# Mutating a minibinder against a fungal cupin domain

The surface covered by the binder consisted mostly of loops, where prolines, histidines and aromatic rings lay among polar side chains and exposed backbone. It belonged to a putative cupin domain protein from Dothideomycetes, and the sequence used may be just one domain of that protein.

Target sequence: MESATGQIEPEAYWVKPTPHVPNSRLPILVYRDALKDTSPENILATIEPNGWLKGGQWKAYYVAHFHSNAHECYGVIKGSNVYLLGKSDIDPDVDEEGQAYGLKLFVQKGDVFVFPAGIAHASFEAKDDYEFVGLYPDRLLDKQAEIIKRPLKATKTD

Starting binder, with 85 residues and three helices: MNLEGLSPQQLHQLRIGAELLREVLEDYPTEDLERIKETLEIEKEKNVEILKKKEGVSEQEIQFFRAEFESGIEVIEEILEENAQ

A model of the two together, with the target as the first chain:
Amino acid sequence: MESATGQIEPEAYWVKPTPHVPNSRLPILVYRDALKDTSPENILATIEPNGWLKGGQWKAYYVAHFHSNAHECYGVIKGSNVYLLGKSDIDPDVDEEGQAYGLKLFVQKGDVFVFPAGIAHASFEAKDDYEFVGLYPDRLLDKQAEIIKRPLKATKTD
Amino acid sequence: MNLEGLSPQQLHQLRIGAELLREVLEDYPTEDLERIKETLEIEKEKNVEILKKKEGVSEQEIQFFRAEFESGIEVIEEILEENAQ
């Protein structure tokens, strides 16, 4: 119900820079169970009108470091995955103060999530034939990197 | 970088990605940028080798992933060049 109106406020997470990965000052956004119909056609029809274009449809991509240069939006078709976000293979596990680098983020069928340009990502643990549609921004118009286009429209009055 | 075989949509996505990454990196100190650039070089080679072994990944897809890393490296090189002026 909530996802049909685009009024769900997402969970927000931040990952600080590591010695090897810039990450972003912009947050990772997760819209839990935002898709009741998780078919690729419905995912595209839901998200693309909000400023995104289909990049592809993929299954789990294990243990490979992949440094995204663009904001990415994933709509989860089926299964589940724990992503390791914001940490490369060659980074230490903790900073000099003992604080962890990176973030493990669980997502599952029906979730939509966005991560900004500069954030490292890898699948850590995928289950049940995890599959998703990946989308990229359709264009860059104004104050570019500080504006993450929301894949599900949130109604705001400001 | 080598853009042979990339579609107009892929070229568009590389351009958008480069602009977004520049905004992320423009305020970084030189030594951090050099370290991040080195990381991208390592990750490029690692990911390309993994993708070559994966079933169902076309040469065009591999070329696009390679170009994504190279585009990021070029962004860093441009910032480093500007900072040196």

Every structure and binding outcome described here was predicted by computation, and none was measured. A script chose the mutations and applied them to the running best binder. Residues belong to the binder unless identified as the target's.

## 1. Arginine in place of Gln13, methionine in place of Tyr28

Gln13, in the first helix, lay against target Tyr136 and hydrogen-bonded to the backbone of target Pro137. Tyr28, in the following loop, touched target Pro22 and hydrogen-bonded to its backbone. The candidate was a much better predicted binder and became the running best, carrying both mutations forward. Arg13 still met target Tyr136 and Met28 still met target Pro22, but both hydrogen bonds disappeared. These contacts did not explain the gain, and neither mutation could be credited alone.

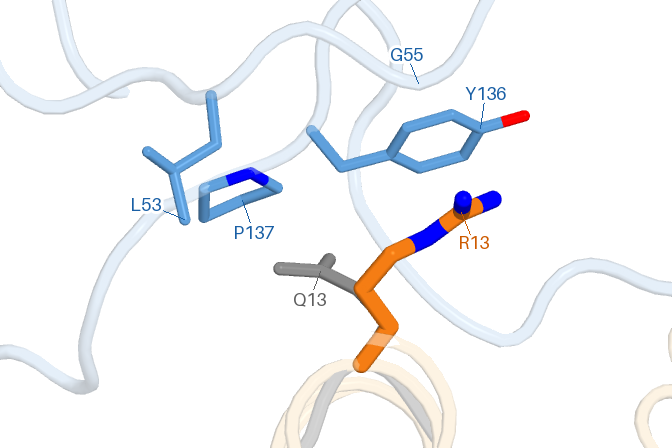
Arginine (orange) in place of Gln13 (gray), with target Leu53, Gly55, Tyr136 and Pro137 in blue. Here and below, any dashes link polar atoms that lie close in one sampled model; the text follows the consensus of the predictions, so the two can differ.

## 2. Leucine in place of Gly17

Gly17, in the first helix, only grazed target Asn69 and Ala70. Predicted affinity decreased sharply, and the binder could not be placed reliably. Having no side chain probably let glycine sit closer to this target loop than leucine could.

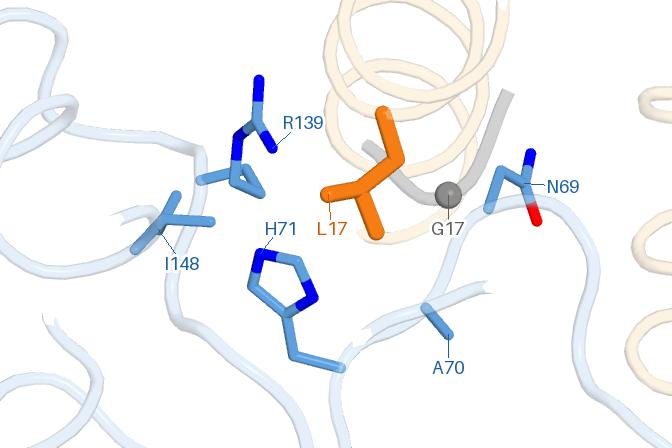
Leucine in place of Gly17, near target Asn69, Ala70 and His71.

## 3. Arginine in place of both Ile36 and Ser71

Ile36, in the second helix, rested on target Pro22 and Phe66, while Ser71, in the third, brushed target Asn69. The pair was predicted to be severely damaging, and no dependable complex emerged. Burying a charge against two nonpolar rings may have been costly, although the mutations were not separated.

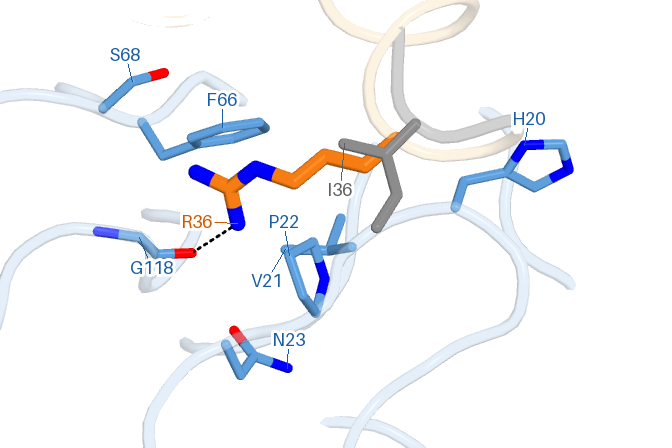
Arginine in place of Ile36, with target His20, Pro22 and Phe66.

## 4. Methionine in place of Leu14

Leu14, in the first helix, had no lasting contact with the target. The mutation was predicted to be tolerated but was not kept. Met14 found no partner either, as might be expected outside the interface, though Glu23 gained contact with target Gln144.

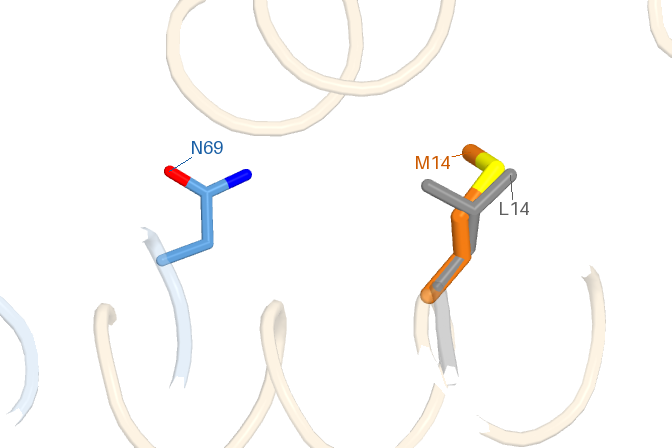
Methionine in place of Leu14, shown with target Asn69.

## 5. Lysine in place of Arg13, arginine in place of Glu68

Arg13 leaned on target Tyr136. Glu68, in the third helix, touched target His67 and hydrogen-bonded through its own backbone to target Asn69. This candidate was a far poorer predicted binder, with an uncertain position on the target. Losing arginine's flat guanidinium group at position 13, reversing the charge at 68, or both could have been responsible.

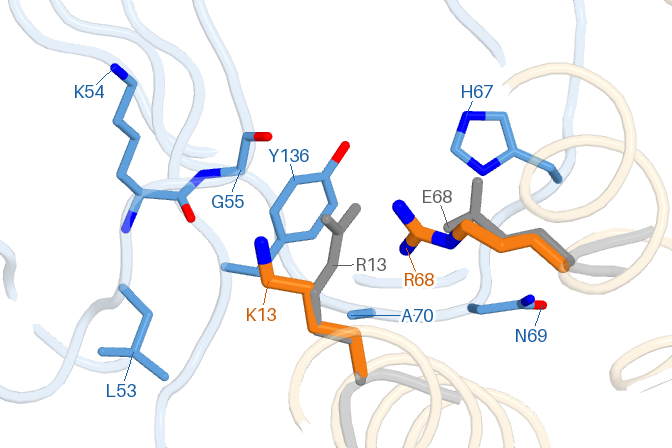
Lysine in place of Arg13 and arginine in place of Glu68, overlaid on the earlier pose with target His67, Asn69 and Tyr136.

## 6. Methionine in place of Leu14, phenylalanine in place of Leu20

Leu14 had no steady partner, whereas Leu20, further along the first helix, nestled against target Ala70, His71 and Gln144. Predicted affinity decreased. Phe20 retained those neighbours and also reached target Pro137 and Leu140. Since Met14 alone had been neutral, the ring was the likelier cause, perhaps because it crowded the site.

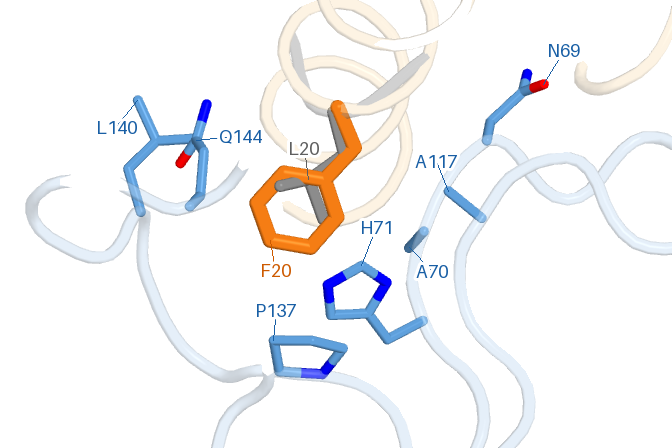
Phenylalanine in place of Leu20, among target Ala70, His71, Pro137, Leu140 and Gln144.

## 7. Phenylalanine in place of Leu14, alanine in place of Leu51

Leu14 made no persistent contact, and Leu51, in the second helix, lay against target Tyr61. Together the mutations were predicted to be strongly damaging. Neither new residue engaged the target. His12 gained contact with target Arg139, but Gln9 lost its hydrogen bond to the backbone of target Lys54, and Leu20 parted from target Gln144. Removing the nonpolar cover from target Tyr61 was a plausible cause, though an effect of Phe14 could not be excluded.

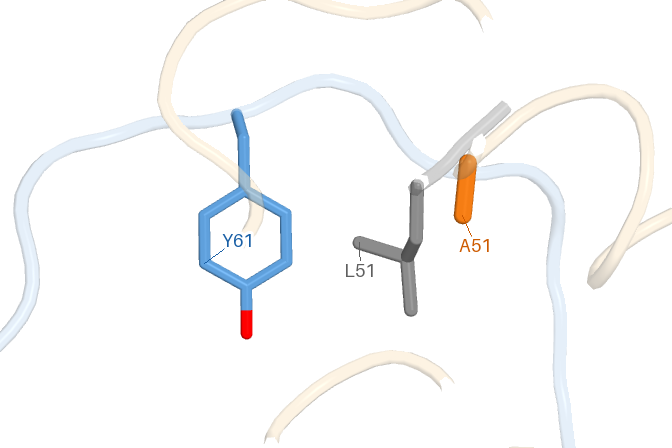
Alanine in place of Leu51, beside target Tyr61.

## 8. Glutamine in place of Glu23

Glu23, in the first helix, touched target Ala145 and hydrogen-bonded to its backbone. Predicted affinity was essentially unchanged, and the running best stood. Gln23 kept the contact without the bond, suggesting that neither the bond nor the negative charge contributed much.

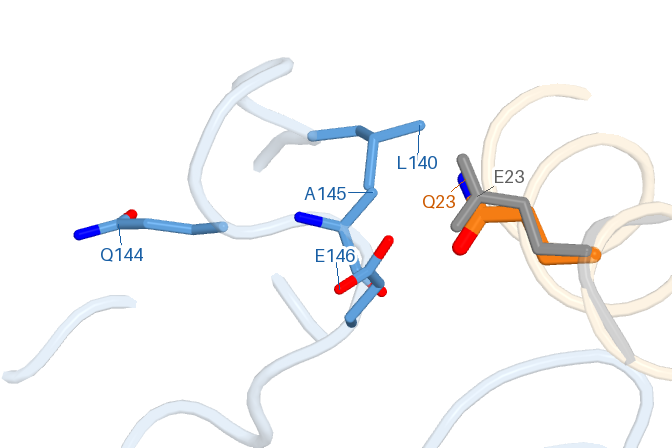
Glutamine in place of Glu23, near target Gln144, Ala145 and Glu146.

## 9. Methionine in place of Phe69

Phe69, in the third helix, sat against target Phe66 and His67. The candidate was a comparable predicted binder and was not adopted. Met69 touched only target Phe66. Elsewhere, Glu23 reached target Gln144 and Asn47 lost its hydrogen bond to target Tyr61. A flexible nonpolar chain apparently served about as well as the ring.

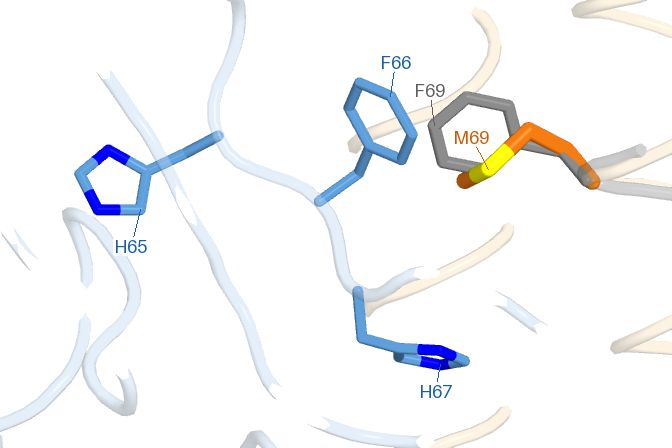
Methionine in place of Phe69, with target His65, Phe66 and His67.

## 10. Lysine in place of Ile36

Ile36 spanned target Pro22 and Phe66. With lysine there, predicted affinity decreased greatly. Lys36 reached only the proline, which Val24 and Leu25 no longer touched, and Arg35 lost contact with target His20. New contacts formed from Leu21, Thr39 and Ile42 to target Asn69, His20 and Ile90, respectively, but evidently did not compensate. The long, charged chain probably disrupted the nonpolar cluster around the proline.

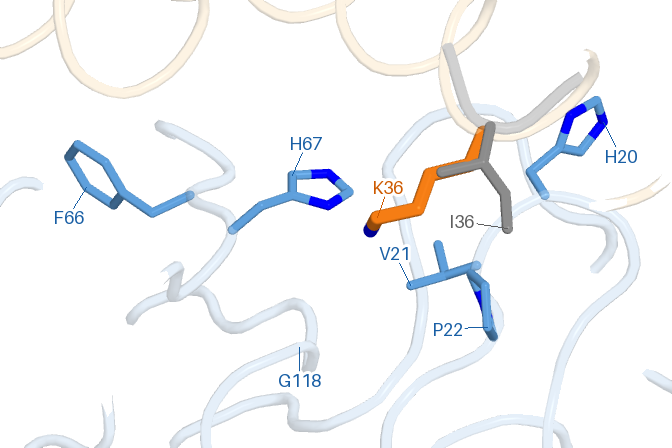
Lysine in place of Ile36, near target His20, Pro22 and Phe66.

## 11. Leucine in place of both Gly17 and Glu68

Gly17 skimmed target Asn69 and Ala70, while Glu68 contacted target His67 and Asn69. The result was a much poorer predicted binder with no trustworthy placement. Leu17 had done similar harm alone, so the effect of Leu68 remained unknown.

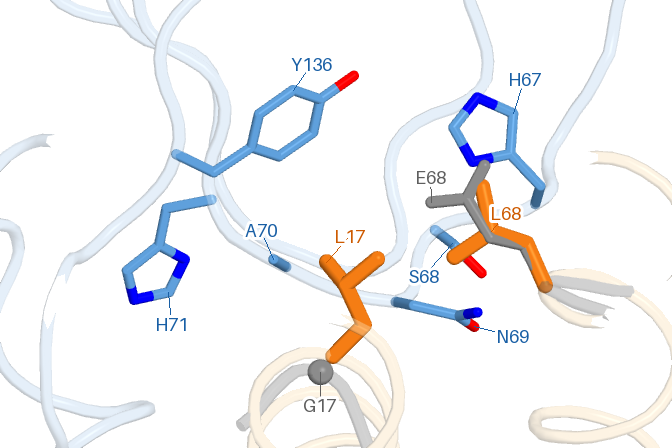
Leucine in place of Gly17 and Glu68, superimposed on the earlier pose with target His67, Asn69 and Ala70.

## 12. Methionine in place of Lys54, alanine in place of Phe65

Lys54, in a loop, made glancing contact with target Ala60 and Tyr61. Phe65, in the third helix, rested on target His65 and His67. The pair was predicted to be tolerated and was not carried forward. Met54 settled against target Tyr61, while Ala65 lost touch with the target. A gain may have offset a loss, or both changes may have mattered little.

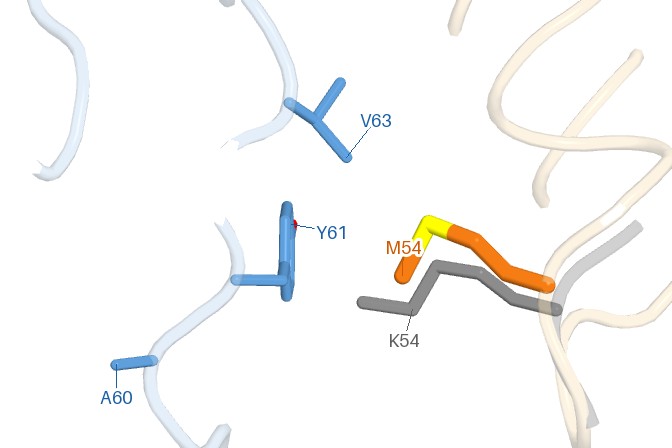
Methionine in place of Lys54, beside target Ala60, Tyr61 and Val63.

## 13. Arginine in place of Leu21, methionine in place of Phe69

Leu21, in the first helix, lightly touched target Phe66, Asn69, Ala117 and Gly118, and Phe69 met target Phe66 and His67. Predicted affinity decreased steeply, leaving no convincing bound arrangement. Met69 alone had been tolerated, which pointed to Arg21. There was probably too little room or water here for a large charged group.

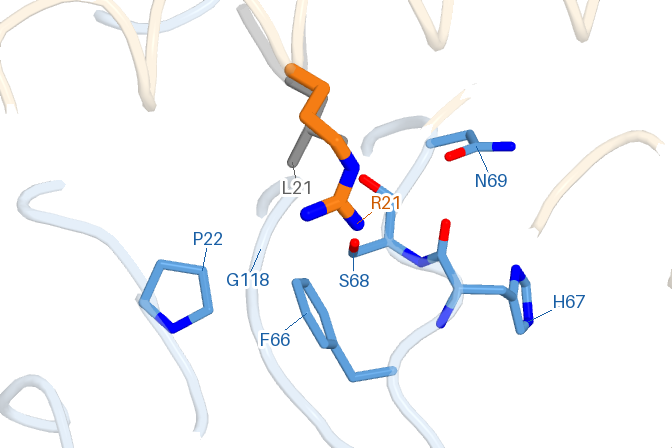
Arginine in place of Leu21, overlaid on the earlier pose with target Phe66, Asn69 and Gly118.

## 14. Tyrosine in place of Glu68

Glu68 lay on target His67, with its backbone hydrogen-bonded to target Asn69. This mutation was predicted to be highly damaging, and the model was too uncertain to supply new contacts. Tyrosine could in principle have made the same backbone bond, so its bulk or the loss of the acidic group was the likelier problem.

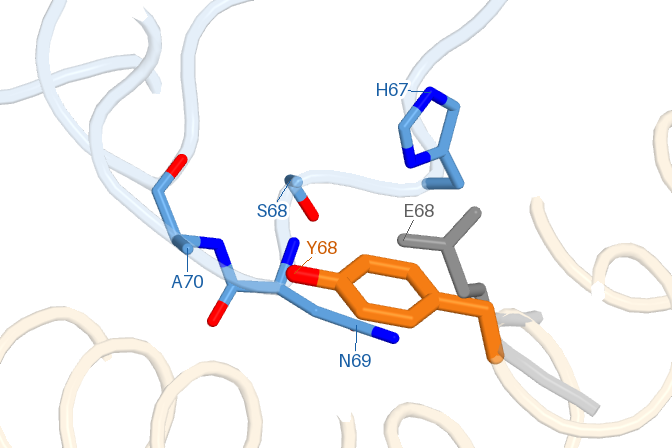
Tyrosine in place of Glu68, superimposed on the earlier pose with target His67, Ser68, Asn69 and Ala70.

## 15. Methionine in place of Ile36

Ile36 fitted against the rings of target Pro22 and Phe66. The candidate was a far poorer predicted binder and had no well-defined position on the target. As methionine is also nonpolar, charge could not explain every loss at this position. The site seemed to need isoleucine's compact, branched shape, which methionine, lysine and arginine all lack.

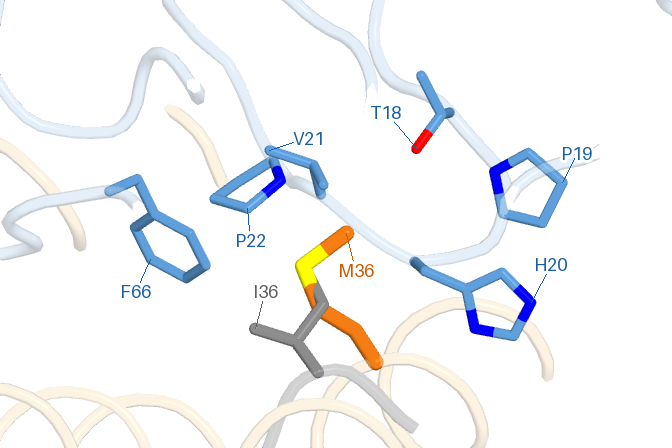
Methionine in place of Ile36, with target Pro19, Pro22 and Phe66.

## 16. Arginine in place of Lys46

Lys46, in the second helix, touched target Val63 and formed a salt bridge with target Asp89. Predicted affinity held roughly steady, so lysine stayed. Arg46 preserved the salt bridge but not the valine contact, suggesting that either positive side chain would serve.

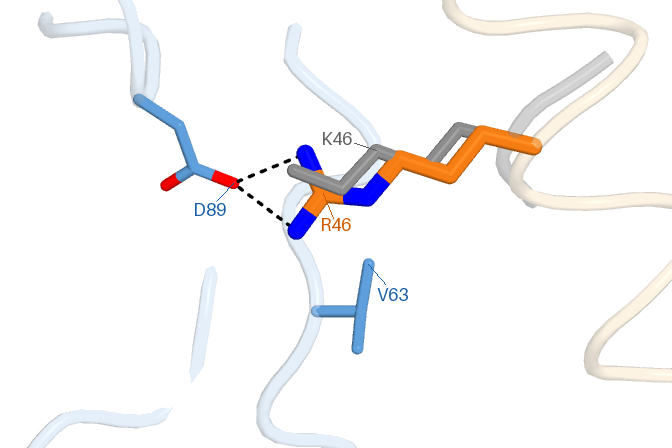
Arginine in place of Lys46, with target Val63 and Asp89.

## 17. Asparagine in place of Leu20

Leu20 was in contact with target Ala70, His71 and Gln144. The mutation was predicted to be advantageous, and the candidate became the running best. Asn20 stayed against target Ala70 and His71 and added a hydrogen bond to the latter's backbone. Gln9 gave up its bond to target Lys54 and formed one through its own backbone to target Tyr136. Asparagine, close to leucine in size, probably satisfied a polar backbone group without the bulk of phenylalanine.

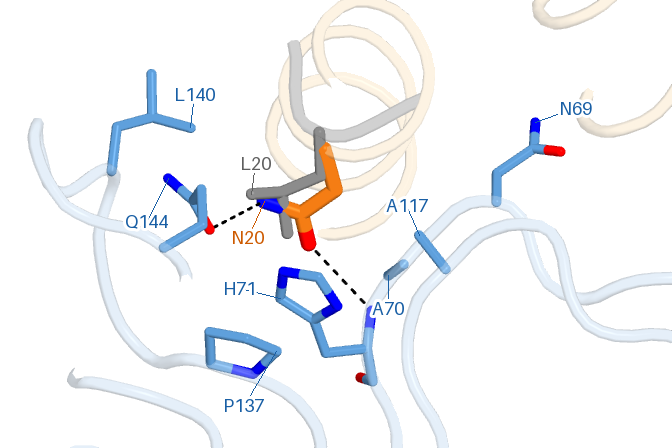
Asparagine in place of Leu20, among target Ala70, His71 and Gln144.

## The final design

Candidate 17 was the overall best and a much better predicted binder than the starting design. It carried arginine in place of Gln13, asparagine in place of Leu20 and methionine in place of Tyr28.

Final sequence: MNLEGLSPQQLHRLRIGAENLREVLEDMPTEDLERIKETLEIEKEKNVEILKKKEGVSEQEIQFFRAEFESGIEVIEEILEENAQ

Its interface was modelled with confidence. In that model, Arg13 also formed a salt bridge with target Glu72, a possible contributor to the gain in candidate 1, and Leu21 shared a backbone-to-backbone hydrogen bond with target Asn69.

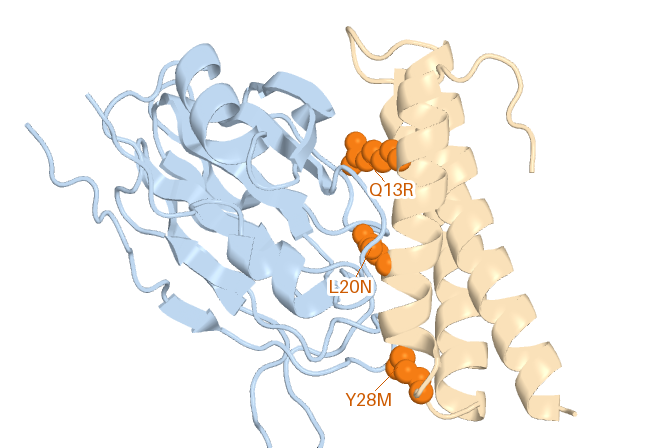
The final complex, with the target in pale blue, the binder in pale orange and the side chains that differ from the start as orange spheres.

## What this target wants from a binder

The predictions favored a close fit along the target loop from Phe66 to His71. That meant glycine at binder position 17, a small hydrogen-bonding amide at 20, leucine at 21 and glutamate at 68. Around target Pro22, they favored a nonpolar group of Leu25, Met28 and especially the branched Ile36. Arg13 suited target Tyr136 and Glu72, although its predicted benefit was seen only together with Met28. Leu51 also seemed worth keeping, on the evidence of one paired mutation.

There was more freedom elsewhere, with lysine or arginine accepted at 46, phenylalanine or methionine at 69, glutamate or glutamine at 23, and leucine or methionine at 14. The predictions disfavored bulk at 17, aromatic rings at 20 and 68, long flexible chains at 36 and, probably, a large charged residue at 21. Overall, they rewarded side chains that matched the shape and polarity of these loops more than side chains that simply touched more of the target.